Designing an antibody Fv against RlpA

The target is the probable endolytic peptidoglycan transglycosylase RlpA from Cyanophyceae, possibly just one domain of it: MAAHGLGETRQTFNGTASWYGPYFHGRQTATGETFNQHDLTAAHKTLPFGTYLKVRNQLNGKSVVVRINDRGPYIGDRSLDLSYAAAQCLGGDRVGLIPYQATILAPGVPQAWQSDVVATLP

The starting Fv, numbered sequentially along each chain: VH: EVKLVESGPELKKPGETVKISCKASGFTSTDNAINWVKQAPGKGLKWMGWINMNTGKQTYADDFKGRFAFSLETSASTAYLQINNLKNEDTATYFCARDLNREPGFAYWGQGTTLTVSS VL: DIVMTQAPATLSVTPGDRVSLSCRASQSIIMFLYWYQQKSHESPRLLLKYFSILASGIPSRFSGSGSGSDFTLTINSVEPEDVGMYYCQNAFGVPTTFGGGTKLEIK

Co-folded model of the target and the binder:
């Protein structure tokens, strides 16, 4: 819903995600928001708050769009912590760790005009 | 340096009230909860509940709904456990503990406060 | 509430032994299992996060395995300083719950 009008940029990255269980529902995120496990949100160490990511589970191909509203994770080689709802959308809530590819989304990135490397038409 | 420092040992009689403190220092401003854990002599660990350090909202395990109250003094980064109408079975060591940046495990523990309740 | 069951209650070993401690949850907790060591007269110390990830400062002789509802802590070669109690913890939801503990002692 909040991601309408966003297009995929070229900024992609891979990593390992985990997710918040019900344990954290109702606590505050780093932005001061109340964490709602049913919202499509995620934590990242450095991405600006409010960044939208399209996250693809590399094992099953499912995708979800999340908004960065928290910091972390700071454990092992994990690079993204998903809300419980986001993990469910990825079909990953029955396992602990989700290999993912993420693409940063941005407004005003039209699909037809995203690349300056255009195979020119006649 | 991250630390949790609890108040010293308490010797009480049944029917009295005790208030145990847990001062937190060296933590970031990330949302955290102070958990309270009871360990009776020779027994295992029993989670009592937590207090949210940002909102002061309290959550109690079922066995600790009643005589037990968590509170918070945010200006001093100090959490309190109050036990009213003390009973002999309240004799235990009481730990405060914190999770770490959205990780539910308790990475930080106070040194424990020994409470003895005897007639 | 999710009940955590640990076995054995007491484990007597010789230094150098490879030992395994069992922790079973009454329902799946996926990966949200944490292990603690508590030496005599001390606070618990976090050993393993998410059942298998070593906490800071923990020797590599400790390892964890399992998933879902059945978890194992392994000490590859027991050292005398490993004597103490070992607790597992469910941290999937609220309430968070501890197992009854396994006492590790030297013969």
């Amino acid at each position: 819903m909040a991601a309408h009008g966003l297009g995929e940029t070229r900024q992609t990255f891979n990593g390992t995600a985990s997710w918040y269980g019900p344990y954290f529902h109702g606590r505050q995120t780093a932005t001061g928001e109340t964490f709602n496990q049913h919202d499509l949100t995620a934590a990242h160490k450095t991405l600006p708050f409010g960044t939208y990511l399209k996250v693809r589970n590399q094992l099953n191909g499912k995708s979800v769009v999340v908004r960065i509203n928290d910091r972390g994770p700071y454990i092992g080689d994990r690079s993204l912590d998903l809300s419980y709802a986001a993990a469910q959308c990825l079909g990953g809530d029955r396992v602990g760790l989700i290999p993912y590819q993420a693409t940063i989304l941005a407004p005003g990135v039209p699909q037809a005009w995203q690349s300056d490397v255009v195979a020119t038409l006649p | 340096e991250v630390k949790l420092v609890e108040s010293g040992p308490e010797l009480k009689k049944p029917g009295e009230t005790v208030k145990i403190s847990c001062k937190a220092s060296g933590f970031t401003s990330t949302d955290n909860a102070i958990n309270w854990v009871k360990q009776a002599p020779g027994k295992g660990l029993k989670w009592m509940g937590w207090i949210n350090m940002n909102t002061g909202k309290q959550t109690y395990a079922d066995d600790f709904k009643g005589r037990f109250a968590f509170s918070l003094e945010t200006s001093a980064s100090t959490a309190y456990l109050q036990i009213n109408n003390l009973k002999n079975e309240d004799t235990a060591t009481y730990f405060c503990a914190r999770d770490l940046n959205r990780e539910p495990g308790f990475a930080y523990w106070g040194q424990g406060t020994t409470l003895t309740v005897s007639s | 509430d999710i009940v955590m069951t640990q076995a054995p209650a007491t484990l007597s070993v010789t230094p150098g032994d490879r030992v395994s401690l069992s922790c079973r949850a009454s329902q799946s907790i996926i990966m949200f299992l944490y292990w603690y060591q508590q030496k005599s007269h001390e606070s618990p110390r976090l050993l393993l996060k998410y059942f298998s990830i070593l906490a800071s400062g923990i020797p590599s002789r400790f390892s964890g395995s399992g998933s879902g509802s059945d978890f194992t802590l392994t000490i590859n070669s027991v050292e005398p300083e490993d004597v103490g109690m070992y607790y597992c913890q469910n941290a999937f939801g609220v309430p968070t719950t501890f197992g009854g503990g396994t006492k590790l002692e030297i013969k």

All structures and binding effects here are computed predictions, and none has been measured.

1. Q: Light-chain Y50 packs against target I75 and R78, while light-chain F92 covers target W19 and P22 and makes a backbone hydrogen bond with Y23. Do Y50N and F92I undermine the starting design? A: Yes, predicted binding falls sharply, and the mutant has no reliable placement on the target. Two aromatic contacts go at once, so the cost of each is unknown.

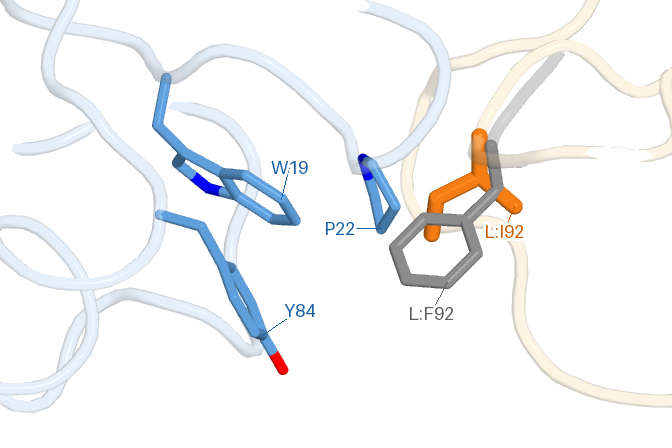
Light-chain F92I near target W19, P22 and Y84, with the old side chain gray, the new one orange and the target blue. Each close-up shows one of several predicted models, with close polar atoms joined by dashes; the text goes by what most predictions agree on, which may be fewer bonds.

2. Q: Heavy-chain D31 lies against target R27, and heavy-chain P104 against target Y23 and F24, with a backbone hydrogen bond to Y23. Briefly: D31E plus P104L, and binding? A: The pair is predicted to impair it badly, leaving the docking uncertain. Glutamate keeps the charge, whereas leucine removes a ring that constrains CDR-H3, making P104L the likelier cause.

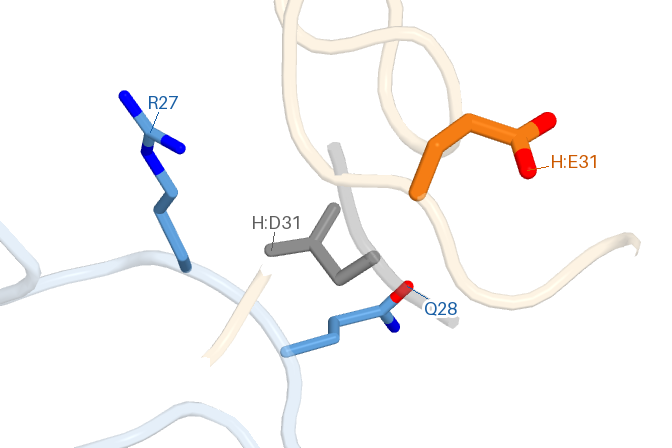
Heavy-chain D31E, overlaid on the parent's pose, near target R27 and Q28.

3. Q: Light-chain G93 grazes target P22 and Y23, and light-chain T96 rests on Y23. Can I order G93L with T96V without worrying about losing binding? A: No, binding likely drops a long way, and no dependable complex emerges. Valine matches threonine's shape but lacks its hydroxyl, and leucine adds a greasy branch. Either might disturb CDR-L3.

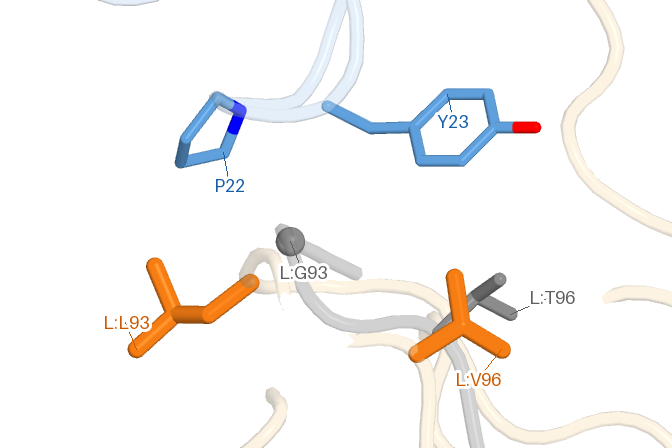
Light-chain G93L and T96V beside target P22 and Y23.

4. Q: Heavy-chain D31 contacts target R27, and heavy-chain N35 just reaches target Y23. Do D31G and N35L undermine what the parent does well? A: Yes, the prediction is far worse, with no settled binding position. Glycine removes an acid beside the target's arginine, and leucine removes a polar group near its tyrosine. Both are plausible costs.

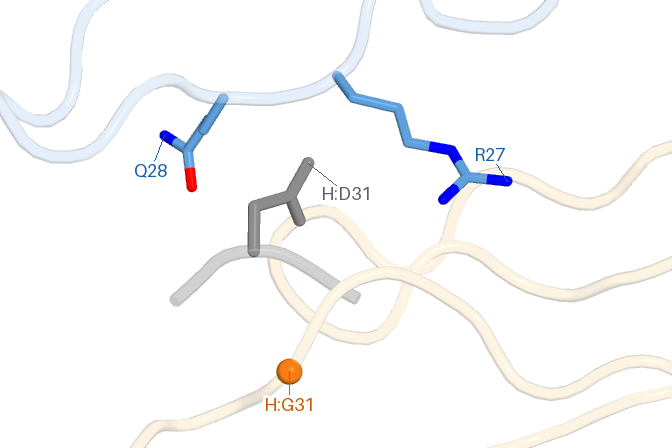
Heavy-chain D31G, superimposed on the parent's pose, near target R27 and Q28.

5. Q: Light-chain I53 packs against target I75, and light-chain G93 only brushes target P22 and Y23. Briefly: I53Y plus G93E, and binding? A: They improve it in the prediction, and this mutant becomes the parent. Y53 spans target I75 and G76, while E93 remains a marginal contact. The broader ring may explain the gain, though glutamate could contribute. Position 93 evidently need not be glycine.

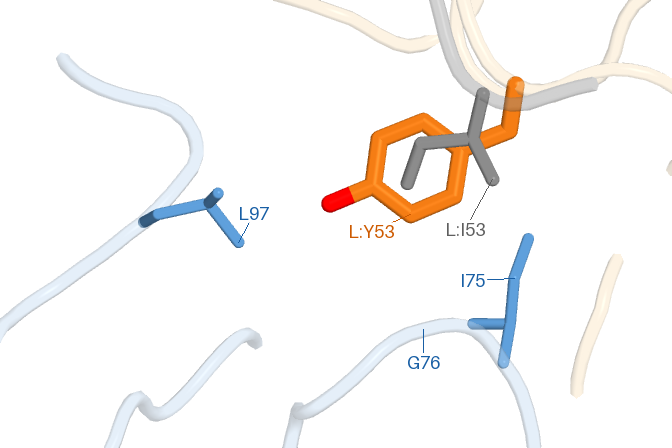
Light-chain I53Y near target I75, G76 and L97.

6. Q: Heavy-chain D99 hydrogen-bonds to target Y23 and forms a salt bridge with R27; heavy-chain N35 skims Y23. Can I order N35S with D99N without risking binding? A: No, binding likely drops. N99 keeps the hydrogen bond but loses the salt bridge, and S35 makes no lasting contact. The missing charge probably matters, and a new hydrogen bond from heavy-chain T30 to the target T29 backbone does not rescue the mutant.

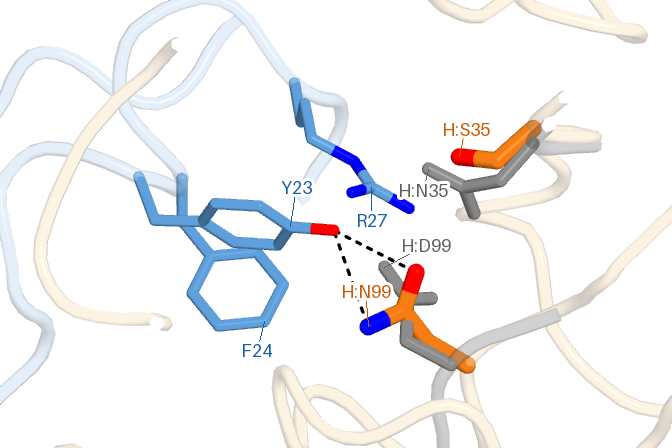
Heavy-chain D99N and N35S near target Y23, F24 and R27.

7. Q: Heavy-chain T55 is at the fringe of target Q28, and light-chain Y53 covers target I75 and G76. Do T55P and Y53K undermine the parent? A: Yes, modelled binding weakens. P55 settles against Q28, but K53 holds no steady contact, suggesting that lysine is a poor cover for this nonpolar patch. Heavy-chain D31 also loses its salt bridge with target R27, so both sites may share the cost.

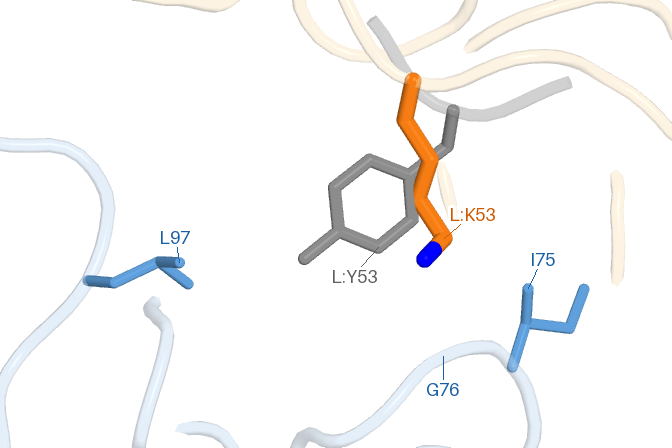
Light-chain Y53K near target I75, G76 and L97.

8. Q: Heavy-chain P104 sits against target Y23 and F24, and light-chain Y53 against target I75 and G76. Briefly: P104V plus Y53N, and binding? A: They are expected to impair it severely, and the Fv cannot be placed with confidence. Valine lacks proline's hold on the backbone, and asparagine offers little nonpolar surface. Either loss could be responsible.

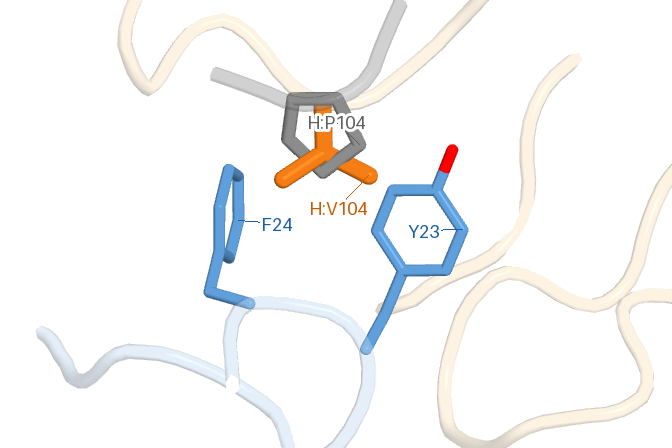
Heavy-chain P104V beside target Y23 and F24.

9. Q: Heavy-chain R102 forms a salt bridge with target D70 and hydrogen bonds with Y20 and the Q28 backbone; heavy-chain P104 meets target Y23 and F24. Can I safely order R102L with P104L? A: No, predicted binding falls steeply, with no trustworthy pose. Leucine cannot make arginine's polar contacts, but every mutant with P104L has fared this badly, so R102L cannot be singled out.

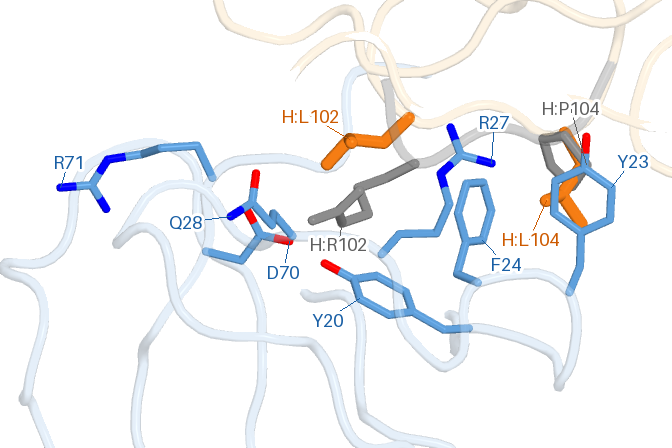
Heavy-chain R102L and P104L, overlaid on the parent's pose, among target Y20, Y23, F24, Q28 and D70.

10. Q: Heavy-chain P104 packs against target Y23 and F24, and light-chain A91 lightly touches Y23. Do P104I and A91E undermine the parent? A: Yes, computed binding declines. E91 presses on Y23, but I104 leaves both rings and only grazes target I75, while heavy-chain R102 rearranges its contacts. Proline may supply a loop shape that other hydrophobic residues cannot, although it is never replaced alone.

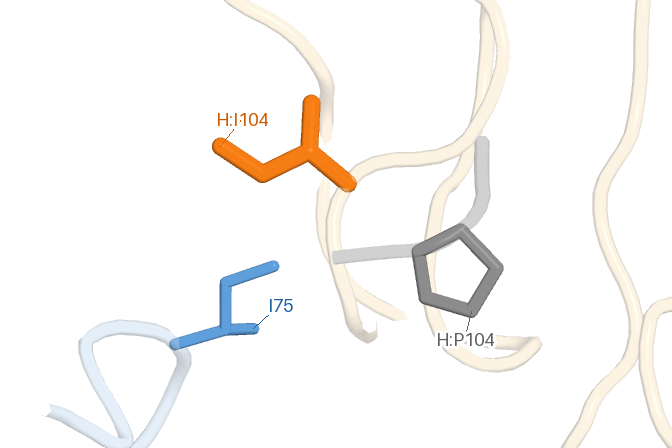
Heavy-chain P104I near target I75, with the parent laid onto the mutant's pose.

11. Q: Heavy-chain D99 links target Y23 and R27, and light-chain V94 lies against Y23. Briefly: D99E plus V94L, and binding? A: Predicted binding improves, and both substitutions pass into the new parent. E99 keeps the hydrogen bond and salt bridge and adds packing against Y23, which L94 also contacts. Heavy-chain A33 now meets R27, while heavy-chain W50 leaves Y23. Longer side chains with unchanged chemistry may fit the tyrosine more snugly.

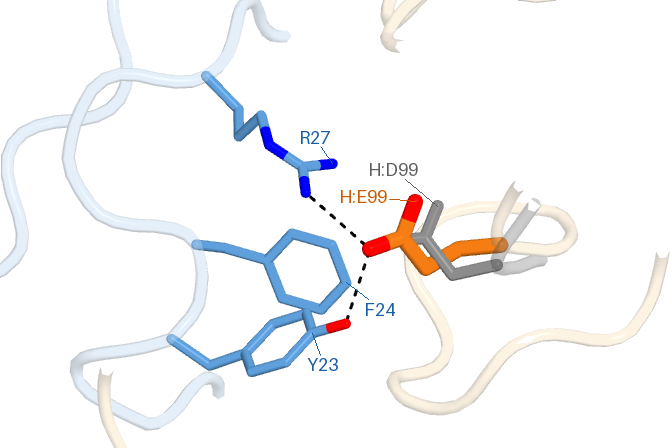
Heavy-chain D99E near target Y23, F24 and R27.

12. Q: Heavy-chain R102 contacts target Y20, F24, Q28 and T29 and pairs with D70; light-chain M31 rests on target G96. Can I order R102N with M31Q without losing binding? A: Yes, binding should hold about steady, though the parent is retained. N102 hydrogen-bonds to target D70 and the R71 backbone, and Q31 to target R78 and the G96 backbone. These bonds may offset the lost salt bridge.

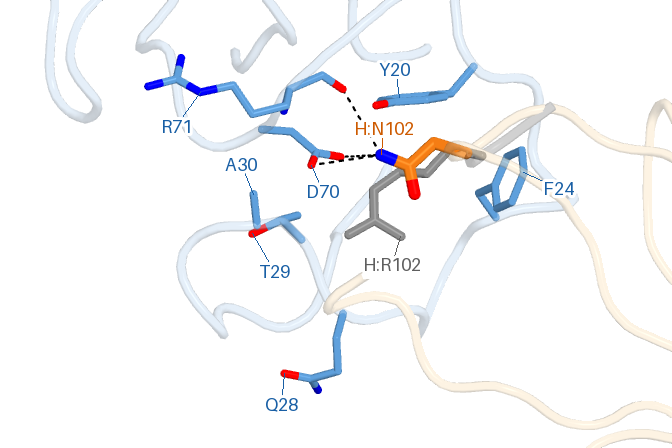
Heavy-chain R102N among target Y20, F24, Q28, T29, D70 and R71.

13. Q: Heavy-chain N52 has only slight contact with target Q28, and light-chain F32 packs against target W19. Do N52Q and F32I undermine the parent? A: Yes, the prediction worsens. I32 no longer holds W19, perhaps for want of a flat ring. Q52 leans on target R27, while heavy-chain D31 loses its salt bridge there and ends up near target D70, a like charge. Either change could hurt.

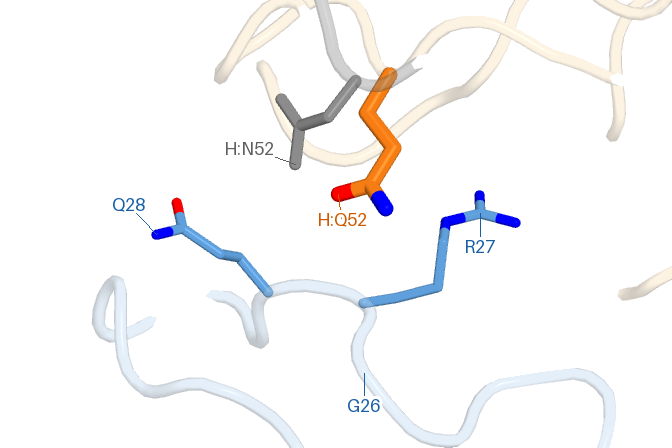
Heavy-chain N52Q near target G26, R27 and Q28.

14. Q: Heavy-chain R102 pairs with target D70 and bonds to the Q28 and T29 backbone; light-chain framework residue K49 touches target I75. Briefly: R102M plus K49F, and binding? A: The model says they impair it. F49 still contacts I75, and M102 packs among target Y20, F24, R27 and F35 without polar bonds. Since the asparagine mutant holds level, this pocket probably prefers a hydrogen-bond donor, though the partner substitutions differ.

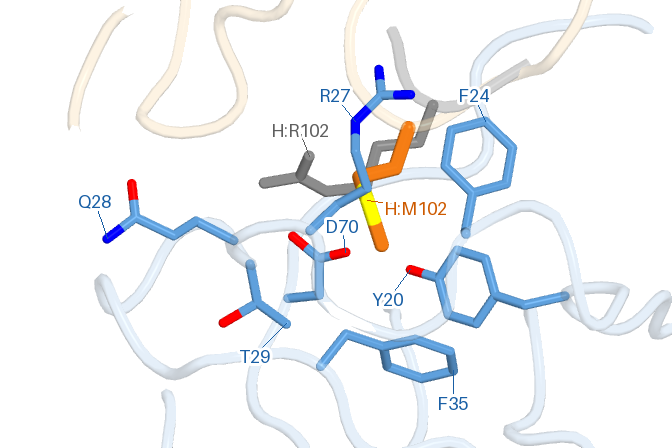
Heavy-chain R102M among target Y20, F24, R27, F35 and D70.

15. Q: Light-chain Y50 lies across target I75 and R78, and light-chain F92 across target W19 and P22, with a backbone bond to Y23. Can I order Y50D with F92L without worrying about binding? A: Yes, binding should improve, and this mutant takes over as parent. D50 forms a salt bridge with R78, and L92 keeps W19 and the backbone bond. Neither ring is essential, then. The first mutant may have lacked aspartate's charge, or fitted isoleucine's branched shape poorly.

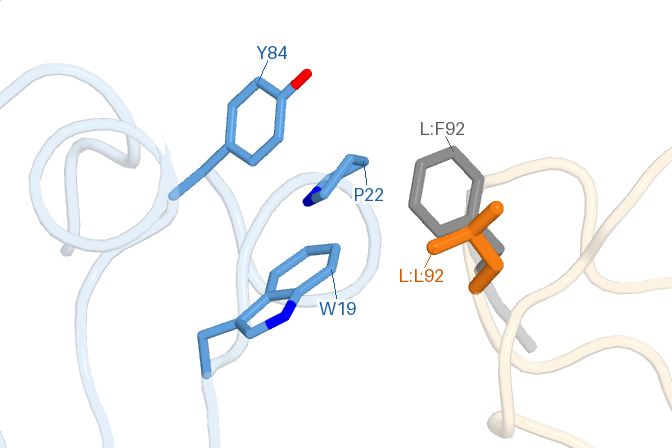
Light-chain F92L near target W19, P22 and Y84.

16. Q: Light-chain I30 touches target W19 and V95, and light-chain D50 pairs with target R78. Do I30F and D50Y undermine the parent? A: Yes, binding is predicted to weaken. F30 extends to target D93 and R94, and Y50 again packs against I75 and R78, but the salt bridge is gone. This supports a role for the acid, although the bulkier F30 may also carry a cost.

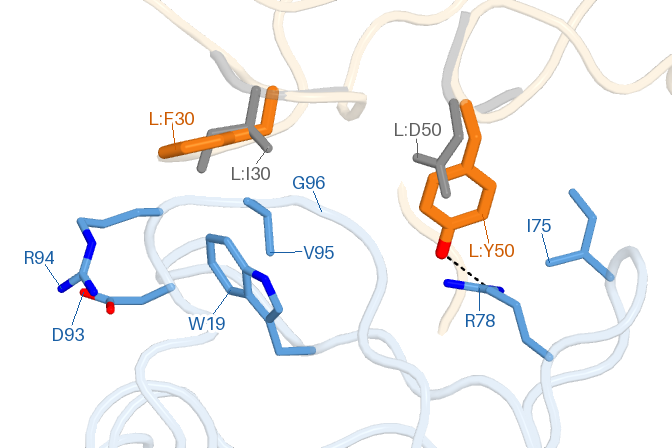
Light-chain I30F and D50Y near target W19, I75, R78, D93, R94 and V95.

17. Q: Light-chain Q89 has no consistent target contact, and light-chain E93 rests on target P22. Briefly: Q89V plus E93M, and binding? A: They impair it greatly in the prediction. The Fv docks differently, with M93 against target G108 and V109 and V89 still making no steady contact. The contacts do not explain the shift.

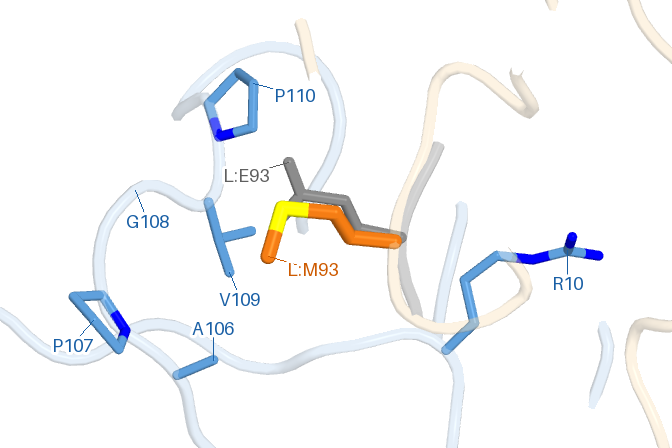
Light-chain E93M near target P107, G108 and V109, with the parent laid onto the mutant's pose.

The best design overall is mutant 15, which carries heavy-chain D99E and light-chain Y50D, I53Y, F92L, G93E and V94L. Its modelled interface is confident, and it is predicted to bind far better than the start: VH: EVKLVESGPELKKPGETVKISCKASGFTSTDNAINWVKQAPGKGLKWMGWINMNTGKQTYADDFKGRFAFSLETSASTAYLQINNLKNEDTATYFCARELNREPGFAYWGQGTTLTVSS VL: DIVMTQAPATLSVTPGDRVSLSCRASQSIIMFLYWYQQKSHESPRLLLKDFSYLASGIPSRFSGSGSGSDFTLTINSVEPEDVGMYYCQNALELPTTFGGGTKLEIK

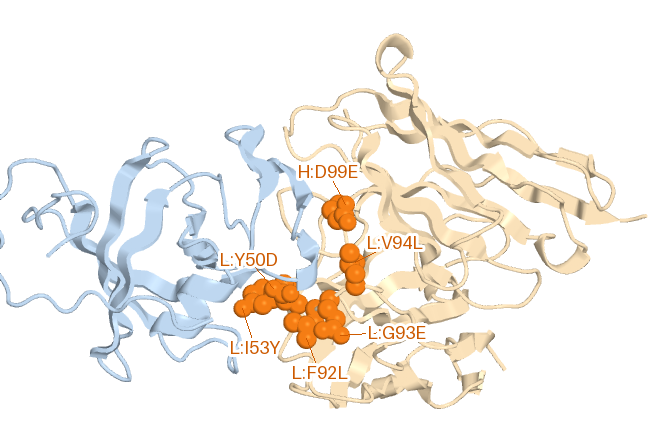
The whole final complex, with the target pale blue, the binder pale orange and the substituted side chains as orange spheres.

Substitutions always come in pairs here, so preferences at single positions are inferences. The predictions favor enclosing target Y23 with heavy-chain E99 and P104 and light-chain A91, L94 and T96, plus a backbone hydrogen bond from light-chain L92. They favor acids facing the target's arginines: heavy-chain D31 and E99 for R27, and light-chain D50 for R78. Target D70 appears to want a polar donor at heavy-chain 102, either arginine or perhaps asparagine. Target W19 suits nonpolar cover from light-chain I30, F32 and L92, and target I75 and G76 suit the ring of light-chain Y53.

The predictions discourage replacing heavy-chain P104, removing those acids, or putting a purely hydrophobic side chain at heavy-chain 102. Mutants with lysine or asparagine at light-chain 53, isoleucine at light-chain 32, or leucine or methionine at light-chain 93 also fare poorly.